Client: The target is the bacterial disulfide bond reductase DsbH. This site mixes aromatic rings, charged side chains and exposed loop backbone, so how does a binder cover the greasy parts while still satisfying the polar ones?

Here is the target: MKTIISAIMMVMFSMGMNAQNRLENAKKEAMENKELILLSFSGSDWCIPCIKLHKNIIETEDFSKLRSDKIIVYINADFPRNKKNQLSSDIKKENASLADQYNPKGLFPYTLLLDSDGKVVKKWEGLPSENALAFSKEIRDLQQQQTR

And the starting minibinder, of 94 residues: DNEVQKEIESILKDGIEVVEDFIELVENEEFEKKAEKIYRDVKKLYKEGSDDLYFMLSLFKELKELALKEEMPSSINYKINMLIYATQNLIDAQ

A model of the two together, with the target as the first chain:
């Protein structure tokens, strides 16, 4: 009895936190802190150029400083294929909705920089030609332009 | 290889579902006929346990071209691209 009640409360609390829309939360943070939103469409277990983008840019210190310096809020809209990597039903639905809105052609990798209203500032189709340093510098420059 | 063949079967099964979804939405009669042929070809490959990766790739690339011309929704487009990448990965691994 008590163990079942505790499990239900933990599930409900987790579901309540997951019920919030990641894009709407990112818009609120971006508006409050004068950030941009970086929205990435990826296929983490099947898209080789997406995997390269992740390793060569997203996982670098140059990119991580964008997040810690509050230049961007990062959203990864991932579409894994392997059953062991499947996302929760709520996250899958949100990722599909993001693709409907921002990636109608279903491109991978596809990366967008949005302002706090969700308006597109810049797009990268495929693997960016910039290295992590240049990619990060461009985003900082764009953030300064948008928040003047 | 048993793991490779299981992945091929998975790609073909997903391909059947994507082509079914495409046919349900397609409006252009010429594109519908082409998609129905792709559907029959993908089903035959699946039923026979085929490993003809280049033929699979050609079928999915043709479907991608039809989907772009028909302006199919993102849910069709990203699934087709996923199948193309998965098939190409197997080709590259050979």
């Amino acid at each position: 009895m008590k163990t079942i009640i505790s499990a239900i409360m933990m599930v409900m609390f987790s579901m309540g936190m997951n019920a919030q829309n990641r894009l709407e939360n990112a818009k609120k943070e971006a508006m409050e802190n004068k950030e941009l939103i970086l929205l990435s469409f990826s296929g983490s277990d099947w898209c080789i150029p997406c995997i390269k983008l992740h390793k060569n840019i997203i996982e670098t210190e140059d990119f991580s400083k964008l997040r810690s310096d509050k230049i961007i809020v990062y959203i990864n809209a991932d579409f894994p294929r392997n059953k062991k990597n499947q996302l929760s039903s709520d996250i899958k639905k949100e990722n599909a909705s993001l693709a409907d809105q921002y990636n109608p052609k279903g491109l991978f990798p596809y990366t967008l920089l949005l302002d706090s209203d969700g308006k597109v500032v810049k797009k990268w189709e495929g693997l960016p030609s910039e290295n992590a340093l240049a990619f990060s510098k461009e985003i900082r420059d764009l953030q300064q332009q948008q928040t003047r | 290889d048993n793991e490779v063949q299981k992945e091929i079967e998975s790609i073909l099964k997903d391909g059947i579902e994507v082509v079914e979804d495409f046919i349900e939405l397609v409006e252009n009669e010429e594109f519908e006929k082409k998609a129905e042929k792709i559907y029959r070809d993908v089903k035959k490959l699946y039923k026979e346990g085929s490993d003809d990766l280049y033929f699979m790739l050609s079928l999915f690339k043709e479907l991608k071209e039809l989907a772009l011309k028909e302006e199919m929704p993102s849910s069709i487009n990203y699934k087709i691209n996923m199948l193309i990448y998965a098939t190409q990965n197997l080709i590259d691994a050979q």

Consultant: Every structure and outcome here comes from prediction, and none from measurement. The binder lays helix 4 across the site, with Y78, M82 and Y85 against the target's aromatic residues, and S74, N77, N81 and N89 forming hydrogen bonds. From helix 1, E7, S10 and D14 converge on target R81. Each mutant is compared with the template, the best design so far.

Client: What does N81F do in helix 4?

Consultant: It comes out far behind in the prediction. Binder N81 hydrogen bonds to the backbone of target G106, whereas phenylalanine leans on target F108. The aromatic contact apparently cannot repay the loss of a backbone partner.

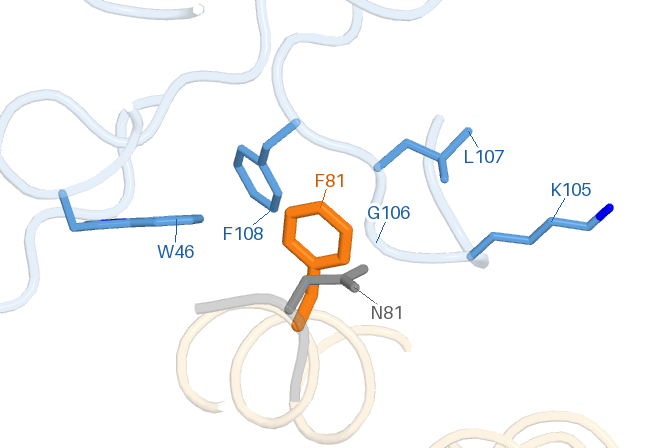
N81F, with the old side chain in gray, the new one in orange, and target residues including G106 and F108 in blue. Here and below, any dashes link polar atoms that lie close in one sampled model; the discussion ignores those that don't recur across predictions.

Client: And M82F, next along the helix?

Consultant: That is predicted to destabilize the complex severely. Methionine lies against target W46 and R81. The mutant cannot be placed reliably, so it is only a guess that a rigid ring fits poorly where a flexible chain lay.

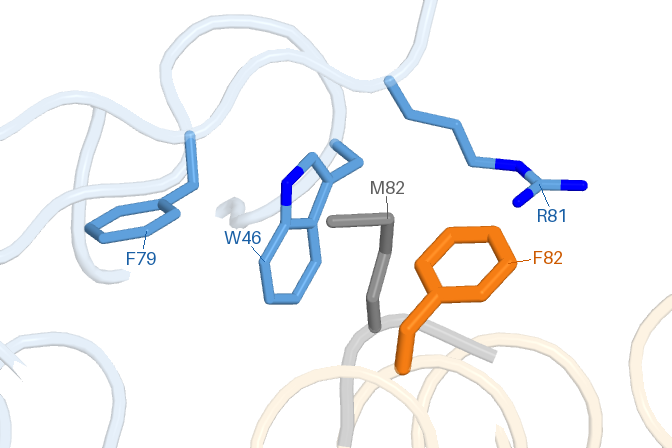
M82F beside target W46, F79 and R81.

Client: How about N81Y?

Consultant: It falls far behind in the prediction. Tyrosine touches target W46 and L107, but the hydrogen bond to G106 is gone. Both rings find something to rest on, which suggests that the small amide matters more here than added surface.

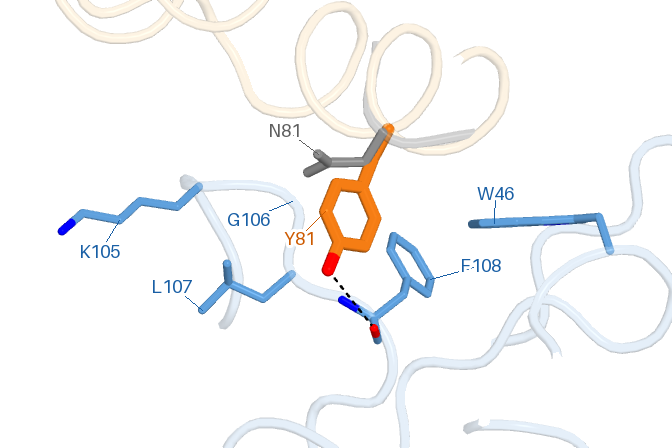
N81Y among target W46, G106 and L107.

Client: What happens with S74M, early in helix 4?

Consultant: The prediction puts it behind the template. Serine hydrogen bonds to the side chain and backbone of target D100. Methionine keeps the contacts with target A99 and P104 and adds F79, but gives up those bonds, the likely cost.

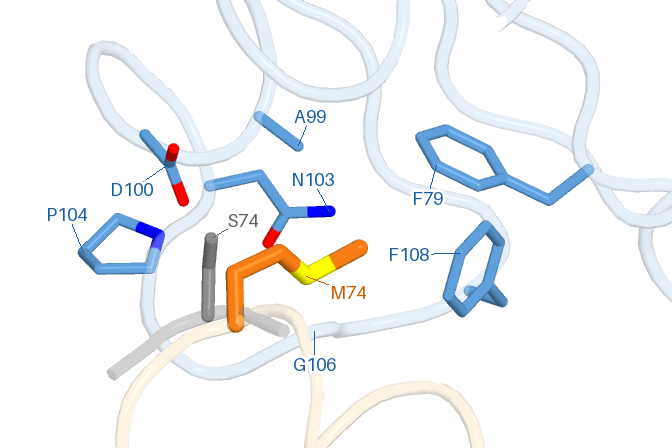
S74M with target F79, A99, D100 and P104.

Client: And A86L, farther along?

Consultant: It comes out about level in the prediction, so the template keeps alanine. That residue only grazes target R81, while leucine rests against both R81 and W46. The extra contact brings no evident benefit.

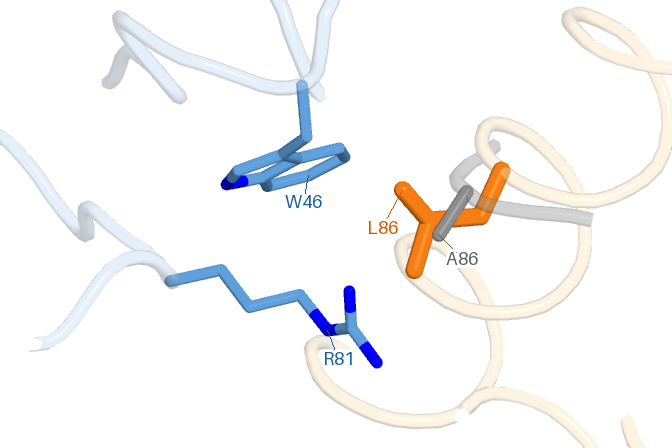
A86L next to target W46 and R81.

Client: What about N89D, also in helix 4?

Consultant: It is predicted to destabilize the complex greatly. Both residues touch target I48, but only asparagine hydrogen bonds to the backbone of target W46. Aspartate has nearly the same shape yet lacks the amide's donor group, which probably explains the loss.

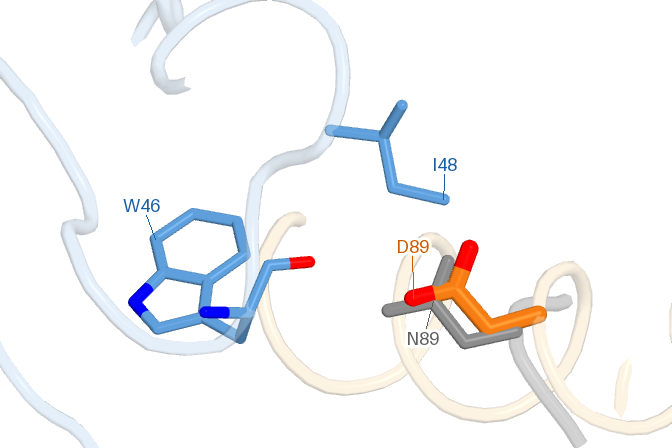
N89D alongside target W46 and I48.

Client: How does N77L fare on that helix?

Consultant: It lands far behind in the prediction. Asparagine hydrogen bonds to the backbone of target P104 and lies against K105. Leucine's side chain cannot make that bond, a plausible cause, though the mutant's position is too uncertain to read contacts from.

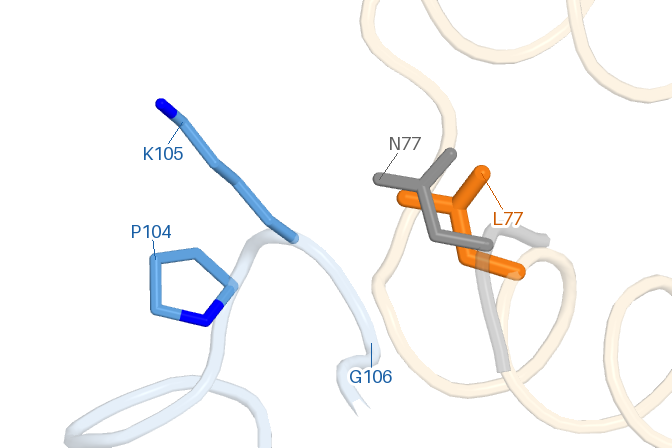
N77L by target P104, K105 and G106.

Client: And M82E?

Consultant: This mutant comes out ahead in the prediction and becomes the template. Like methionine, glutamate rests on target W46 and R81, and it adds a salt bridge to that arginine. It seems to preserve the fit while supplying a complementary charge. Elsewhere, binder Y78 now touches target A99, and binder K79 sits near the like charge of target R81.

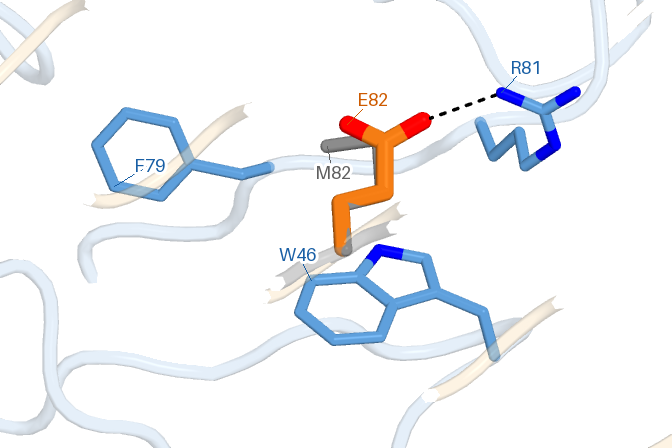
M82E with target W46, F79 and R81.

Client: What does N77L do with E82 in place?

Consultant: Again it is predicted to destabilize the complex severely, and no dependable arrangement emerges. The new salt bridge apparently cannot make up for removing the amide that bonds to target P104.

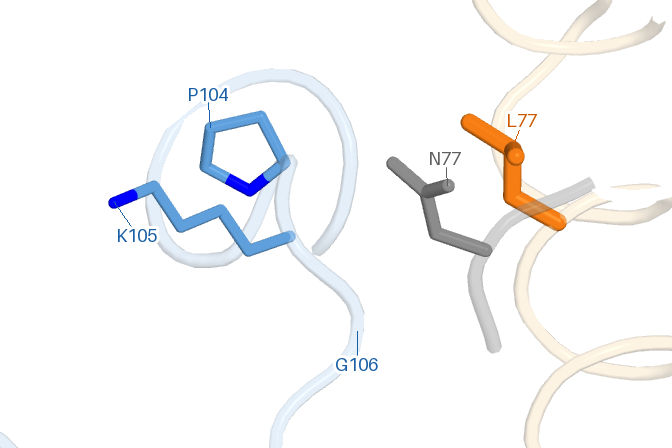
N77L near target P104, K105 and G106.

Client: What about E82D?

Consultant: It trails far behind in the prediction. Aspartate keeps the charge but is a methylene shorter, so it may be unable to lie on target W46 and pair with R81 as glutamate does. With no trustworthy placement of the mutant, that remains an inference.

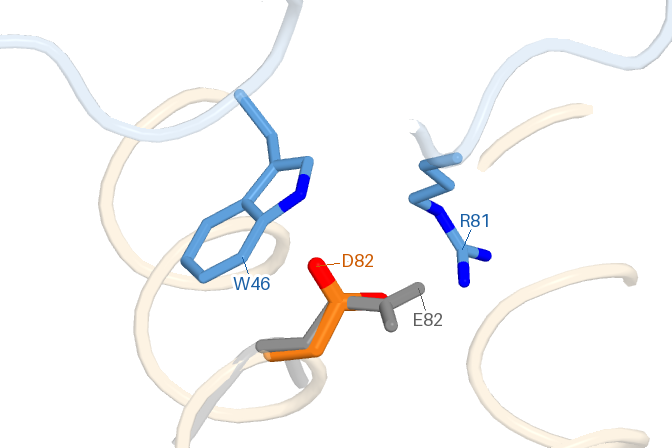
E82D, laid onto the earlier design's pose, with target W46 and R81.

Client: And S10I, over in helix 1?

Consultant: A large destabilization is predicted. Serine hydrogen bonds to target R81, and isoleucine replaces its hydroxyl with branched hydrocarbon. That probably suits the charged surroundings poorly, although the mutant's own contacts are unresolved.

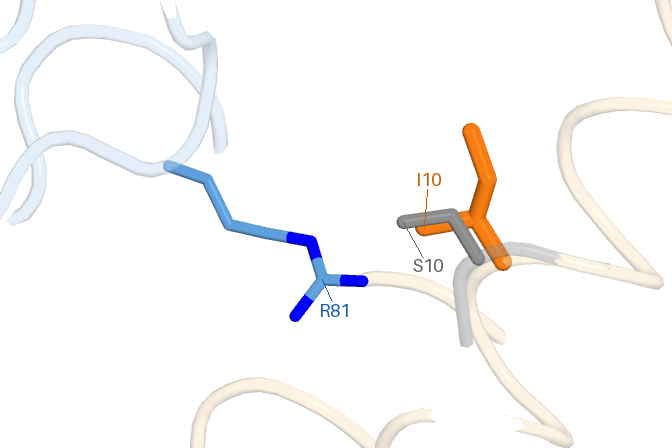
S10I beside target R81.

Client: What comes of E82R?

Consultant: It comes out behind in the prediction. Arginine still lies on target W46 and R81, trading the salt bridge for hydrogen bonds to the backbone of target F79 and P80. Binder L68 also loses touch with target K105, and binder Y78 with target A99 and G106. Taken together, the variants suggest that position 82 needs a long, flexible chain, preferably acidic.

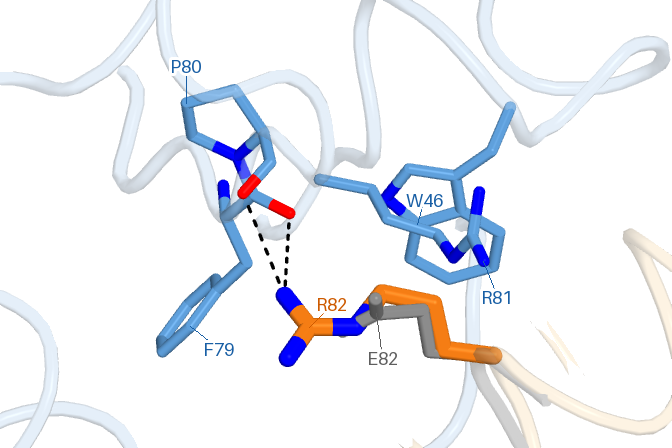
E82R among target W46, F79, P80 and R81.

Client: How about Y78R in helix 4?

Consultant: It is predicted to stabilize the complex, and joins E82 in the template. Tyrosine contacts target F79, A99, G106 and F108, and arginine retains all but G106. Arginine can interact favorably with aromatic rings, but no new partner appears, so the contacts leave the gain unexplained.

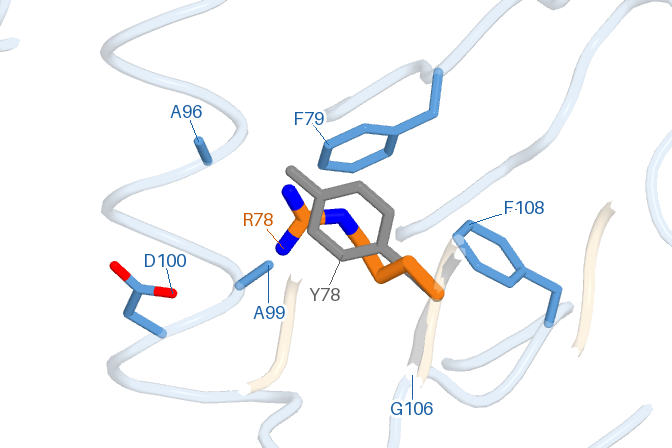
Y78R with target F79, A99, G106 and F108.

Client: And N77D?

Consultant: The prediction leaves it far behind, with no reliable binding geometry. Aspartate is polar and close to asparagine in size, but like leucine it has no side-chain donor for the backbone of target P104. That shared lack is the likeliest reason for both results.

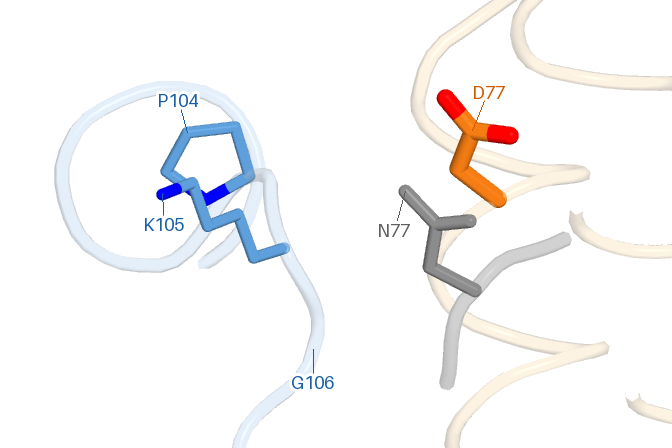
N77D alongside target P104, K105 and G106.

Client: What does R78I do?

Consultant: Predicted stability is about unchanged, and arginine stays. Isoleucine keeps the contacts with target F79 and F108 but not A99, and binder N81 loses a hydrogen bond to the backbone of target K105. Positive charge therefore seems unnecessary at position 78.

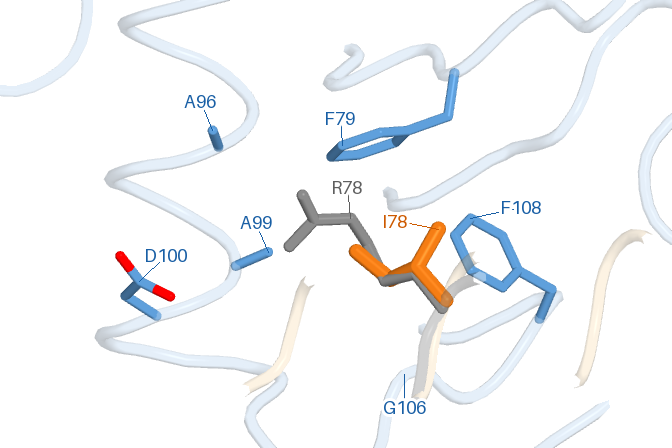
R78I near target F79, A99 and F108.

Client: What about Y85F, later in helix 4?

Consultant: It roughly ties in the prediction, so tyrosine remains. Phenylalanine still covers target W46, C47 and P49, while losing the contact with target F108 and the hydrogen bond to its backbone. The ring appears to matter more than the hydroxyl.

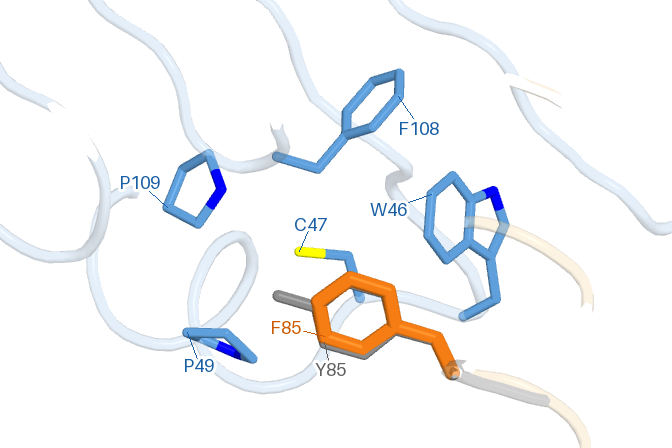
Y85F among target W46, C47, P49 and F108.

Client: And L68Y, in helix 3?

Consultant: It comes out neither ahead nor behind in the prediction, and is not carried forward. Both residues rest on target K105, and tyrosine adds a hydrogen bond to its backbone. Perhaps that bond merely replaces one to water.

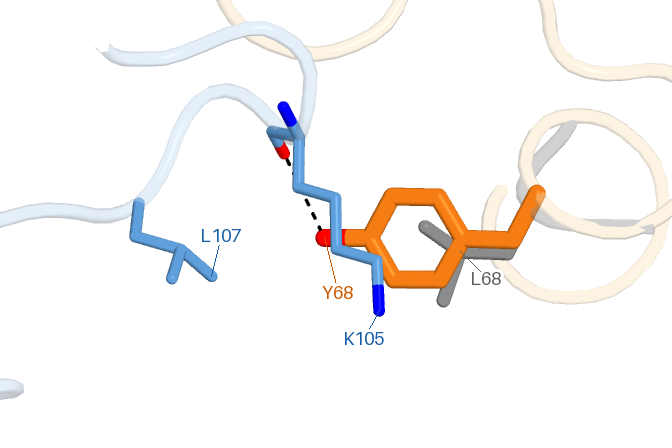
L68Y by target K105 and L107.

Client: How does I11R fare in helix 1?

Consultant: It is predicted to destabilize the complex sharply. Isoleucine hardly reaches target R81, whereas arginine brings a positive charge close to it. Repulsion is the probable cause, even though binder K79 is no longer near that target residue.

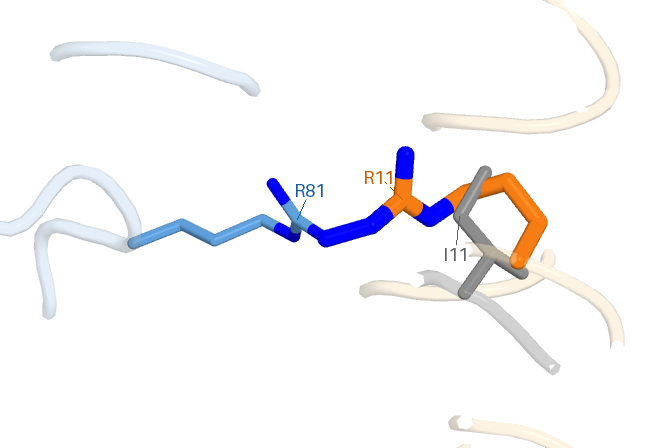
I11R next to target R81.

Client: Which design is best overall?

Consultant: The one carrying M82E and Y78R. It comes out far ahead of the start in the prediction, and its interface is modelled with confidence.

Its sequence is: DNEVQKEIESILKDGIEVVEDFIELVENEEFEKKAEKIYRDVKKLYKEGSDDLYFMLSLFKELKELALKEEMPSSINRKINELIYATQNLIDAQ

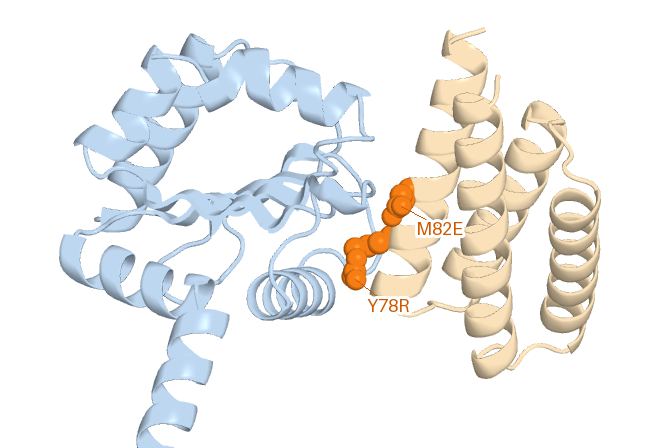
The final complex, with the target in pale blue, the binder in pale orange, and the M82E and Y78R side chains as orange spheres.

Client: So what does this target want from a binder?

Consultant: The predictions favor a helix with small polar side chains matched to the target's backbone. That means asparagine at binder positions 77, 81 and 89, facing target P104, G106 and W46 respectively, and serine at 74 for target D100.

Around target R81, they favor acidic and small polar partners: binder E7, S10, D14 and E82, though E7 and D14 are supported only by their modelled contacts. Binder position 85 takes tyrosine or phenylalanine over target W46, C47 and P49. At binder position 78, against target F79 and F108, arginine is preferred to tyrosine, and isoleucine does about as well as arginine.

The predictions argue against trading the asparagines or serines for bulky hydrophobic groups, substituting aspartate at 77 or 89, putting a ring or a shorter acid at 82, and adding positive charge at 11 or 82 beside target R81.